A binder to the YbjN domain-containing protein from Devosia faced a mixed chemical surface: a set of β-strands on which tyrosine rings lay among polar and charged side chains, bordered by loops rich in aspartate. Covering the rings meant also finding partners for the polar groups around them. All structures and binding outcomes described here were computed, not measured in the laboratory.

Target sequence: MKLSSILAGSALAVVLATTAQAQTLLKGSDTAEILNIARGYGAATLTTNSAGDPEISGKINGISYYVYFMNCTDNETCADLNFYLGFLDLKPSLEKINSWNYDKRFSRAYIDQDGDAGVEMDVDLEHGVSPEFLDDQFSIWNQVVKQFSEHVGYK

Starting minibinder, 63 residues: MRRRREEEIMRIIFKLFRKADEEGEEAALEYIEQHLKPKYSPEDVEEMKEAVRKAVESGIFSV

The two are predicted to dock like this:
């Protein structure tokens, strides 16, 4: 059928239009898109803290975590993200925490001021990042949440 | 760069949210009274309690 061949040529032009979107960079002001990425890894909601800055409350494998939007101007132009997971009254040894930091990349774990386990990951958004880059950061965080929780004996 | 006091309080509040989600609001408030009140200012303790109450009221961790 001649119509099928003509449509193939038109589809090529449409593909070129979509490649322009693939060059769009995400910054901290792109809260809806960042939330959409988080939702690829479990339930997530966008909230605001008492200072008016955005935050994402999420769950990965039933484990709650937070994404803080950091270094914000006018509560919306935020320079970086801080991924956080902490466990009230879960108090591993310093040796246990050090073994995580020695063996694992991309995160930092610690014992906080109350002796509780915590782990964080920071992602710089100052100059914009591709959506694929940010999705990879959430993919890394997905593994951190699962593995750190097991490492410190939460699940 | 030093961790600011505000960040410390945010982290404590997050940990309390987990306790409230898993064991209920009263368990988290009791934990604040028993374990955090001796260590933190009255202003910080009140902020922690208010945050827990608001989170439970809003259903932020009900999924």
């Amino acid at each position: 059928m001649k119509l099928s061949s003509i449509l193939a040529g038109s589809a090529l032009a449409v593909v070129l239009a979509t490649t322009a979107q693939a060059q769009t960079l995400l910054k901290g002001s792109d809260t809806a898109e960042i939330l959409n990425i988080a939702r690829g890894y479990g339930a997530a909601t966008l909230t605001t803290n008492s200072a008016g800055d955005p935050e994402i409350s999420g769950k990965i494998n039933g484990i709650s975590y937070y994404v803080y939007f950091m270094n914000c101007t006018d509560n919306e132009t935020c320079a970086d993200l801080n991924f956080y997971l902490g466990f009230l009254d879960l108090k591993p040894s310093l040796e246990k925490i050090n073994s995580w930091n020695y063996d694992k990349r991309f995160s930092r774990a610690y014992i906080d001021q109350d002796g509780d386990a915590g782990v964080e990951m920071d992602v710089d958004l100052e100059h914009g990042v591709s959506p694929e880059f940010l999705d990879d950061q959430f993919s890394i965080w997905n593994q951190v949440v699962k593995q750190f929780s097991e490492h410190v004996g939460y699940k | 760069m030093r961790r600011r006091r505000e960040e410390e309080i945010m982290r404590i509040i997050f940990k309390l949210f987990r306790k409230a989600d898993e064991e209920g609001e009263e368990a988290a408030l009791e934990y604040i009274e028993q374990h955090l009140k001796p260590k933190y200012s009255p202003e910080d303790v009140e902020e922690m309690k208010e945050a827990v109450r608001k989170a439970v009221e809003s259903g932020i961790f009900s999924v």

The binder laid its first helix across the strands, with M10, R11, F14, K15 and R18 facing the target, while its second helix reached the acidic loops. Each round altered the best design so far, called the template.

## Round 1: E7D

The E7D variant was predicted to bind about as well as the template. In the first helix, glutamate and the shorter aspartate both only grazed the target's M70, so little seemed to depend on their length. The change was not kept.

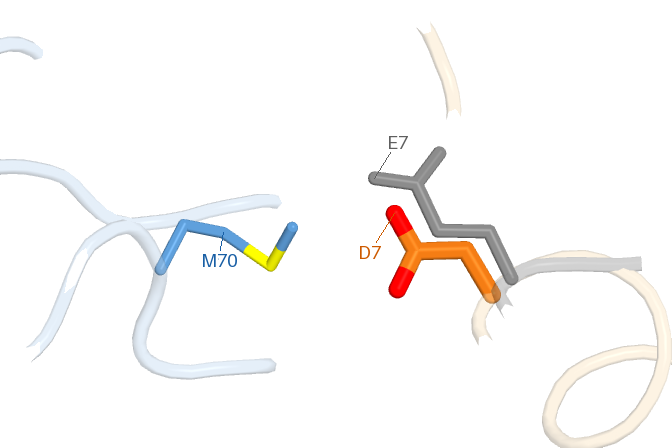
E7D beside target M70, with the old side chain gray, the new one orange and target residues blue. The close-ups each come from a single predicted structure, whose polar contacts are dashed; the text goes by what most predictions agree on, which may be fewer bonds.

## Round 2: R11I, D21E, E22K, K39D

As a result of R11I, D21E, E22K and K39D, predicted affinity fell sharply, and no reliable bound arrangement emerged. Binder R11, D21 and K39 had formed salt bridges with target E120, K59 and D114, respectively. Isoleucine could not replace the first, and an aspartate would probably repel D114, but no single change could be blamed.

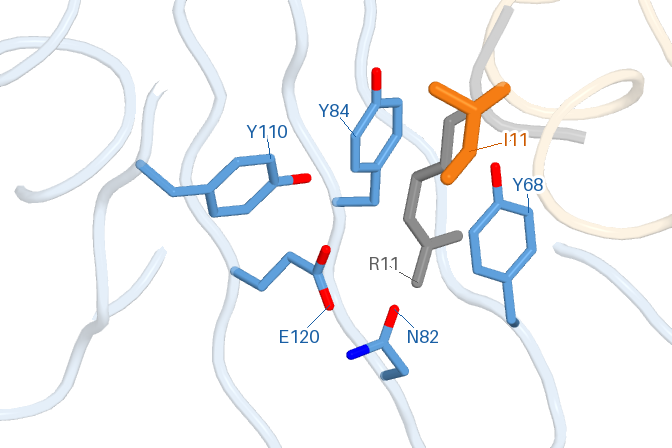
R11I among target Y68, N82, Y84 and E120.

## Round 3: E8D, L16R, D21E, I60A

The binder with E8D, L16R, D21E and I60A was expected to bind far less avidly than the template, and could not be placed with confidence. Of the original residues, only D21 had made a firm contact, with target K59. Lengthening it may have disturbed that pairing, but the contacts did not explain so large a loss.

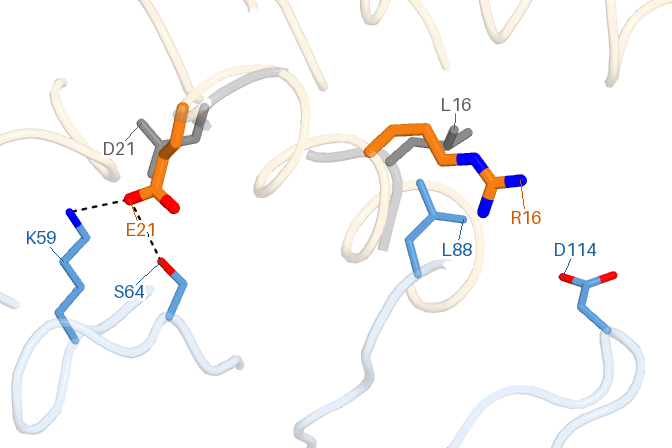
D21E and L16R with target K59, S64, L88 and D114.

## Round 4: E8R

The E8R variant was predicted to match the template in binding. Either charge at this first-helix position merely brushed target Q113. The binder's terminal V63 gained packing against target A43 and A44 without evident benefit, and the template stood.

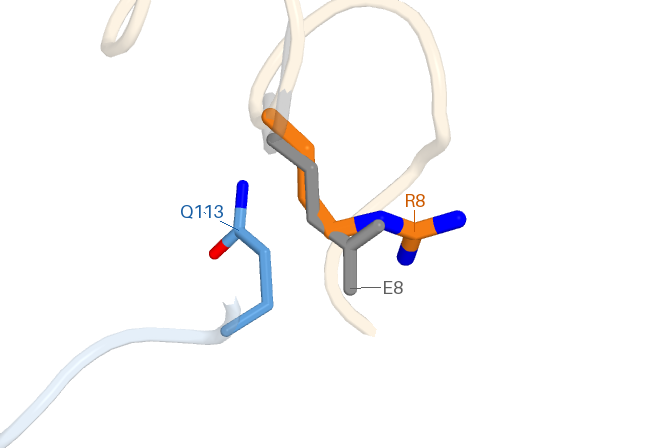
E8R beside target Q113.

## Round 5: R3Y, R11W, K39Y, Y40N

With R3Y, R11W, K39Y and Y40N, much of the computed affinity was lost, and the binder's placement became uncertain. Its R3 and R11 had paired with target E120, while its K39 and Y40 had engaged target D114. Withdrawing positive charge from these acidic sites was a plausible cause.

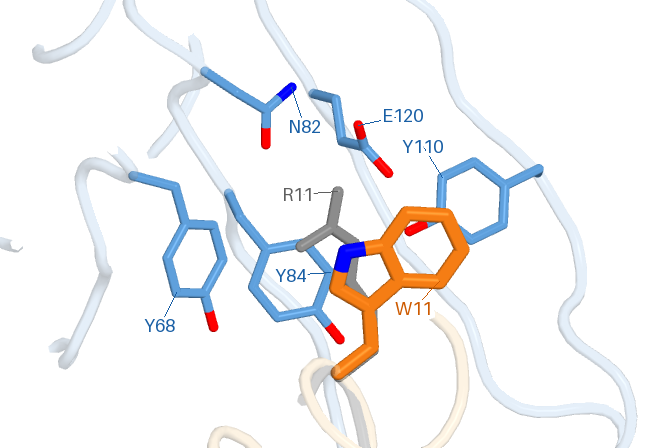
R11W among target Y68, N82, Y84 and E120.

## Round 6: E8K, R18K, K19A, E22N

The binder carrying E8K, R18K, K19A and E22N was modelled as much less avid, with no dependable pose. Late in the first helix, R18 had hydrogen-bonded to the target backbone at S64 and G86, K19 had rested on target L88, and E22 had bonded to target Y154. Weakening these neighbouring contacts together may have loosened that end.

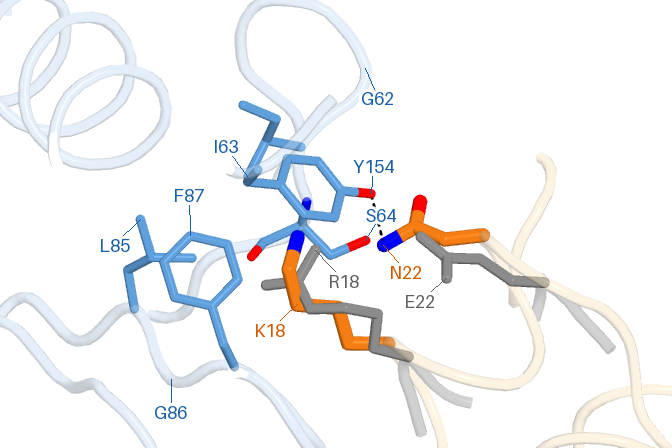
R18K and E22N near target S64, G86, F87 and Y154.

## Round 7: R11K, F14Y, D21N, Y40F

The variant combining R11K, F14Y, D21N and Y40F was predicted to bind far less tightly, and its position was unresolved. Though conservative on paper, these changes removed the guanidinium group beside target N82 and E120, the charge facing target K59 and the hydroxyl near target Q113 and D114. They also added a hydroxyl to a ring lying against the strands. Any of these could have mattered.

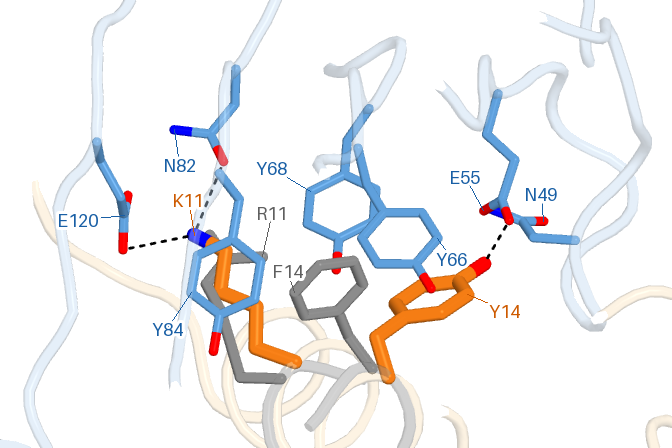
F14Y and R11K near target Y66, Y68, N82, Y84 and E120.

## Round 8: F14A

As a result of F14A alone, predicted affinity rose greatly. In the middle of the first helix, phenylalanine had pressed against target S64, Y65, Y66, Y84, L85 and G86. Alanine touched only Y66 and Y84, and the binder's F17 now reached target Y66. The bulky ring had probably kept the helix from seating well, despite its extensive contacts. This variant became the template.

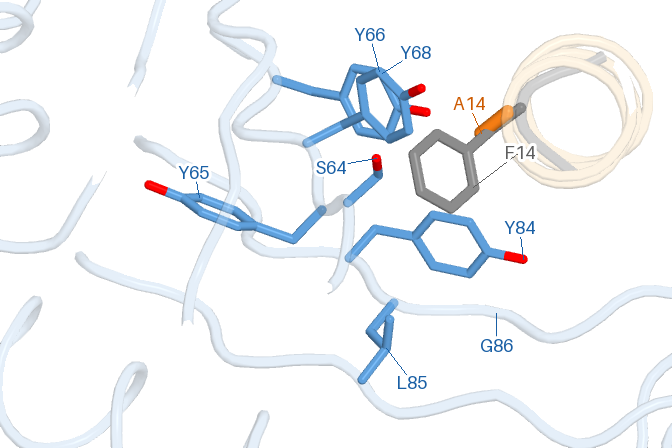
F14A against target S64, Y65, Y66, Y84, L85 and G86.

## Round 9: M10K, D21Y, E22D, Y31K

The binder with M10K, D21Y, E22D and Y31K was expected to bind far less avidly than the new template, and yielded no trustworthy complex. Its M10 had lain on target Y68, and its second-helix Y31 on target L88 and D89. Lysines may have served poorly as packing groups, while D21Y removed the charge paired with target K59.

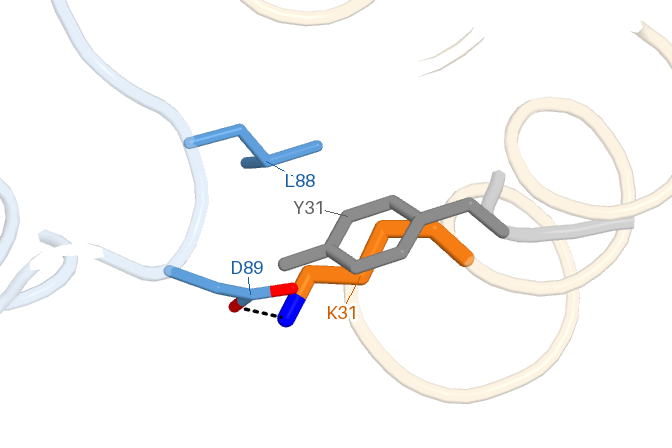
Y31K beside target L88 and D89.

## Round 10: R18K

The R18K variant was predicted to bind less tightly than the template. Lysine kept the hydrogen bond to the target's S64 backbone and the packing on its F87, but lost the bond to G86 and the contact with Y154. Since the charge was unchanged, arginine's advantage probably lay in its broad, flat guanidinium group, which can donate hydrogen bonds in several directions.

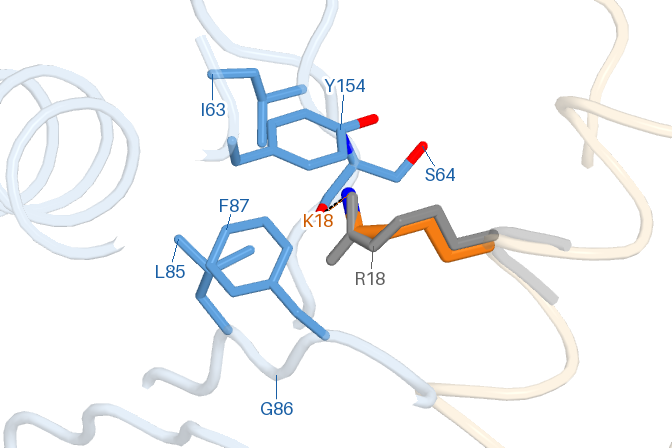
R18K among target S64, G86, F87 and Y154.

## Round 11: M10F, A14F, E22V, Y31S

Following M10F, A14F, E22V and Y31S, computed affinity dropped steeply, and the binding geometry was left in doubt. A14F reversed the favorable trimming over target Y66 and Y84, making it a likely contributor. However, valine also could not hydrogen-bond to target Y154, and serine offered little surface to target L88.

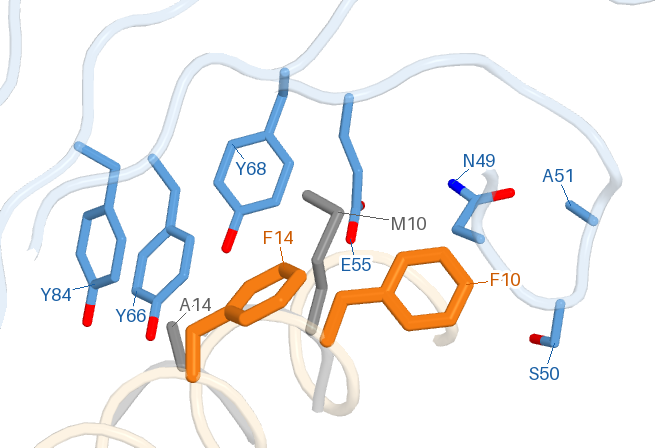
A14F and M10F near target N49, Y66, Y68 and Y84.

## Round 12: E22N

The binder with E22N was expected to bind about as avidly as the template, and was not adopted. The hydrogen bond to target Y154 faded to a glancing contact, suggesting that it was dispensable. Elsewhere, binder R11 gained packing on target Y68, while binder I60 lost its packing on target T47.

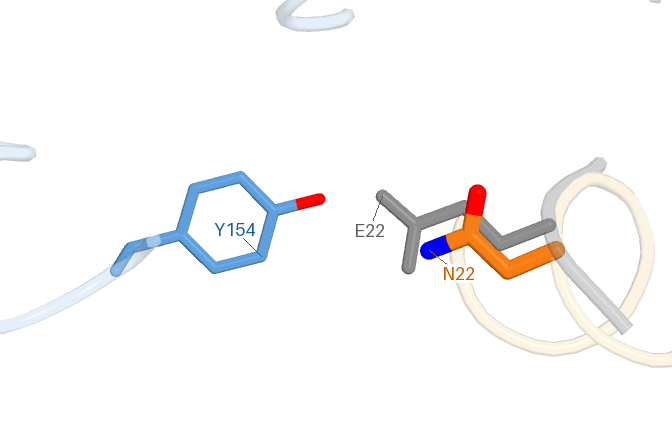
E22N beside target Y154.

## Round 13: K15A, K19V, E22I, E47S

The variant bearing K15A, K19V, E22I and E47S was predicted to bind much more weakly, with no well-defined pose. Binder K15 had stretched along target G86, F87 and L88 and paired with target D112 and D116. Alanine could supply neither the reach nor the charge, a likely cost, although its effect was not isolated.

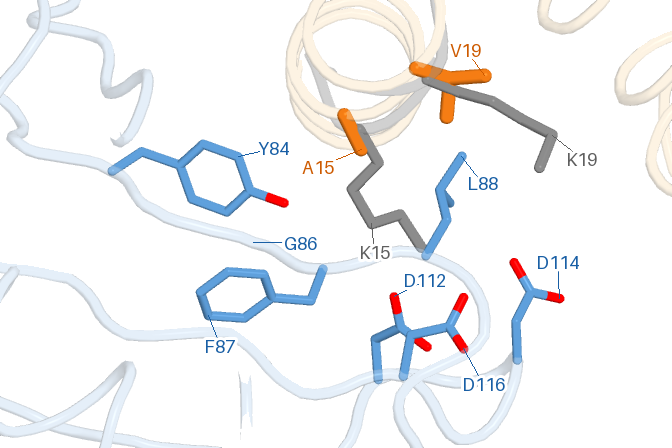
K15A and K19V near target F87, L88, D112 and D116.

## Round 14: M10Y, F17N, S58I, S62N

As a result of M10Y, F17N, S58I and S62N, predicted affinity increased. Like methionine, Y10 lay against target Y68, but it also packed on target N49 and formed a hydrogen bond to S50 and a backbone hydrogen bond with Y68. A ring with a polar tip appeared to suit this mixed patch. Binder N17 replaced packing on target Y66 with a hydrogen bond, I58 in the third helix skimmed target T47, and N62 made no lasting contact.

The binder's R18 and E47 also gained hydrogen bonds to target S64 and S50, respectively. Credit could not be divided among the four changes, and all entered the template.

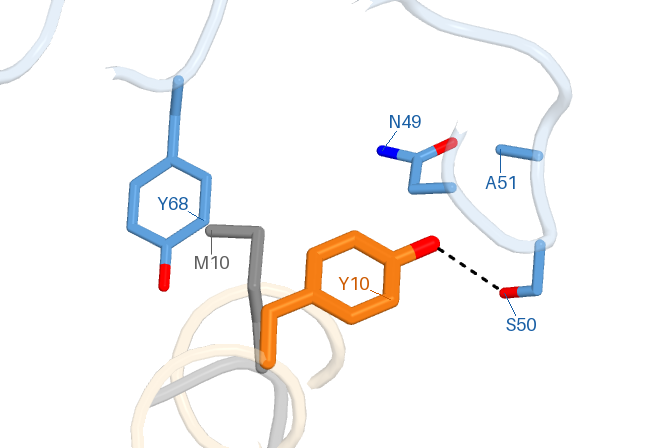
M10Y among target N49, S50, A51 and Y68.

## Round 15: Y10M, A14L, R18Q, V63A

The binder with Y10M, A14L, R18Q and V63A was modelled as less avid than this template. Methionine gave up target N49 and S50. Glutamine preserved the bonds to the target backbone at S64 and G86 but no longer lay against F87 and Y154. Leucine added contact with target Y65, though possibly at the price of renewed crowding.

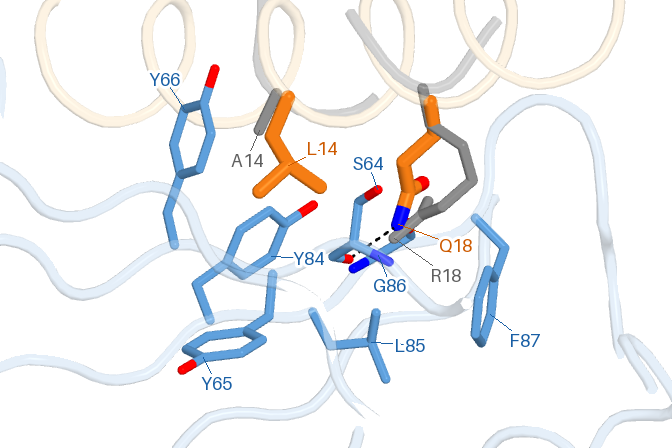
R18Q and A14L near target S64, Y66, Y84 and G86.

## Round 16: R18H, E47M, F61I, V63S

The variant with R18H, E47M, F61I and V63S was predicted to bind far less tightly. Histidine still touched target S64, F87 and Y154 but made none of arginine's hydrogen bonds, and methionine in the third helix lost the bond to target S50. In the binder's tail, F61 had covered target S57, G58, K59, S64 and Y66, whereas isoleucine found no stable contact. These losses may have compounded one another.

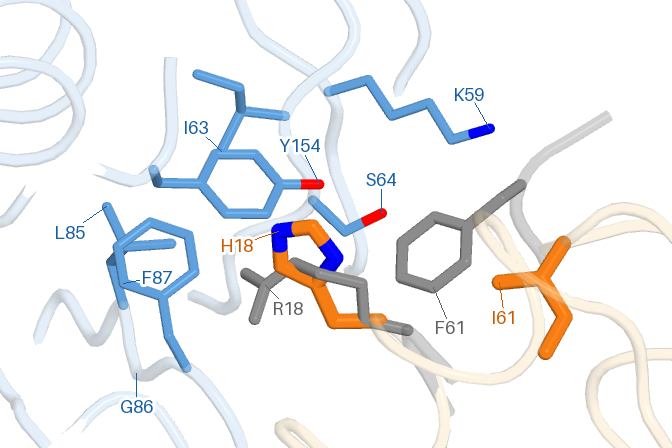
R18H and F61I near target K59, S64, F87 and Y154.

## Round 17: V63A

With V63A, computed affinity was neither appreciably gained nor lost. The terminal valine had no persistent partner, and alanine only brushed target A43, A44 and T45. The template was retained, and the result suggested that the loss in round 15 had come from the other changes.

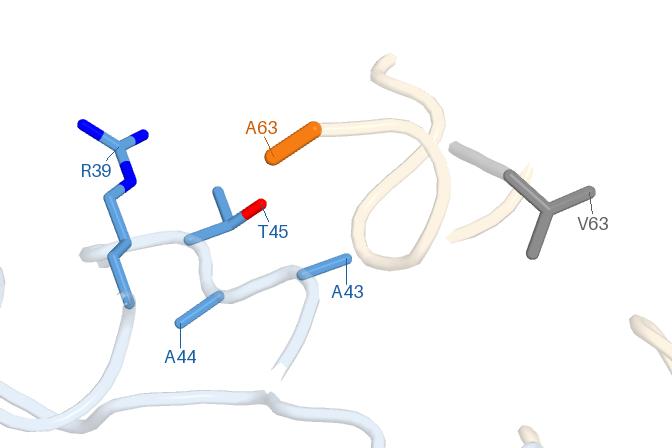
V63A near target A43, A44 and T45, with the old binder laid onto the new pose.

## Round 18: R11W, R18L, E22F, Y31N

The binder with R11W, R18L, E22F and Y31N was expected to bind far less avidly, and no convincing complex was obtained. Hydrophobic groups replaced the arginines that had bonded to target N82, E120, S64 and G86, probably leaving polar partners unsatisfied. Y31N also removed the ring that had rested on target L88 and D89.

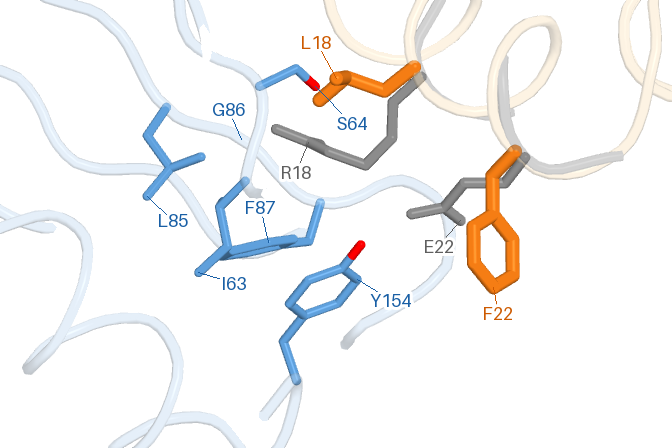
R18L and E22F near target S64, G86, F87 and Y154, with the variant laid onto the earlier design's pose.

## What the site favored

The best design was the template from round 14, carrying M10Y, F14A, F17N, S58I and S62N. It was predicted to bind far better than the starting design, with a confidently modelled interface.

Final sequence: MRRRREEEIYRIIAKLNRKADEEGEEAALEYIEQHLKPKYSPEDVEEMKEAVRKAVEIGIFNV

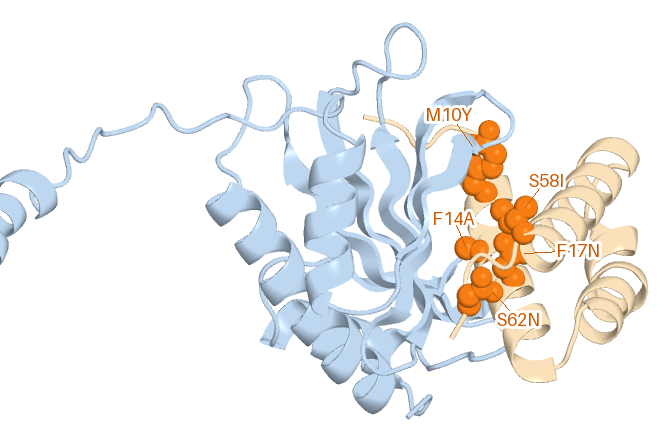
The final complex, with the target pale blue, the binder pale orange and side chains that differ from the start as orange spheres.

The predictions favored a first helix with a small residue, alanine, at position 14 over target Y66 and Y84, flanked by long basic side chains. Arginine was preferred to lysine at 18, where it joined backbone hydrogen bonding to aromatic packing. These preferences at 14 and 18 rested on single changes.

Support for the rest came from contacts and grouped changes: binder R11 against target E120, K15 against target D112 and D116, D21 against target K59, and the hydrogen-bonding Y10 and N17 beside target Y68 and Y66. Beyond that helix, the binder's Y31 and F61 supplied aromatic packing, and its K39 met target D114. Binder positions 7, 8, 22 and 63 tolerated the single changes tried. The predictions argued against restoring bulk at 14, replacing arginine at 18, or stripping several charged and hydrogen-bonding partners from the interface at once.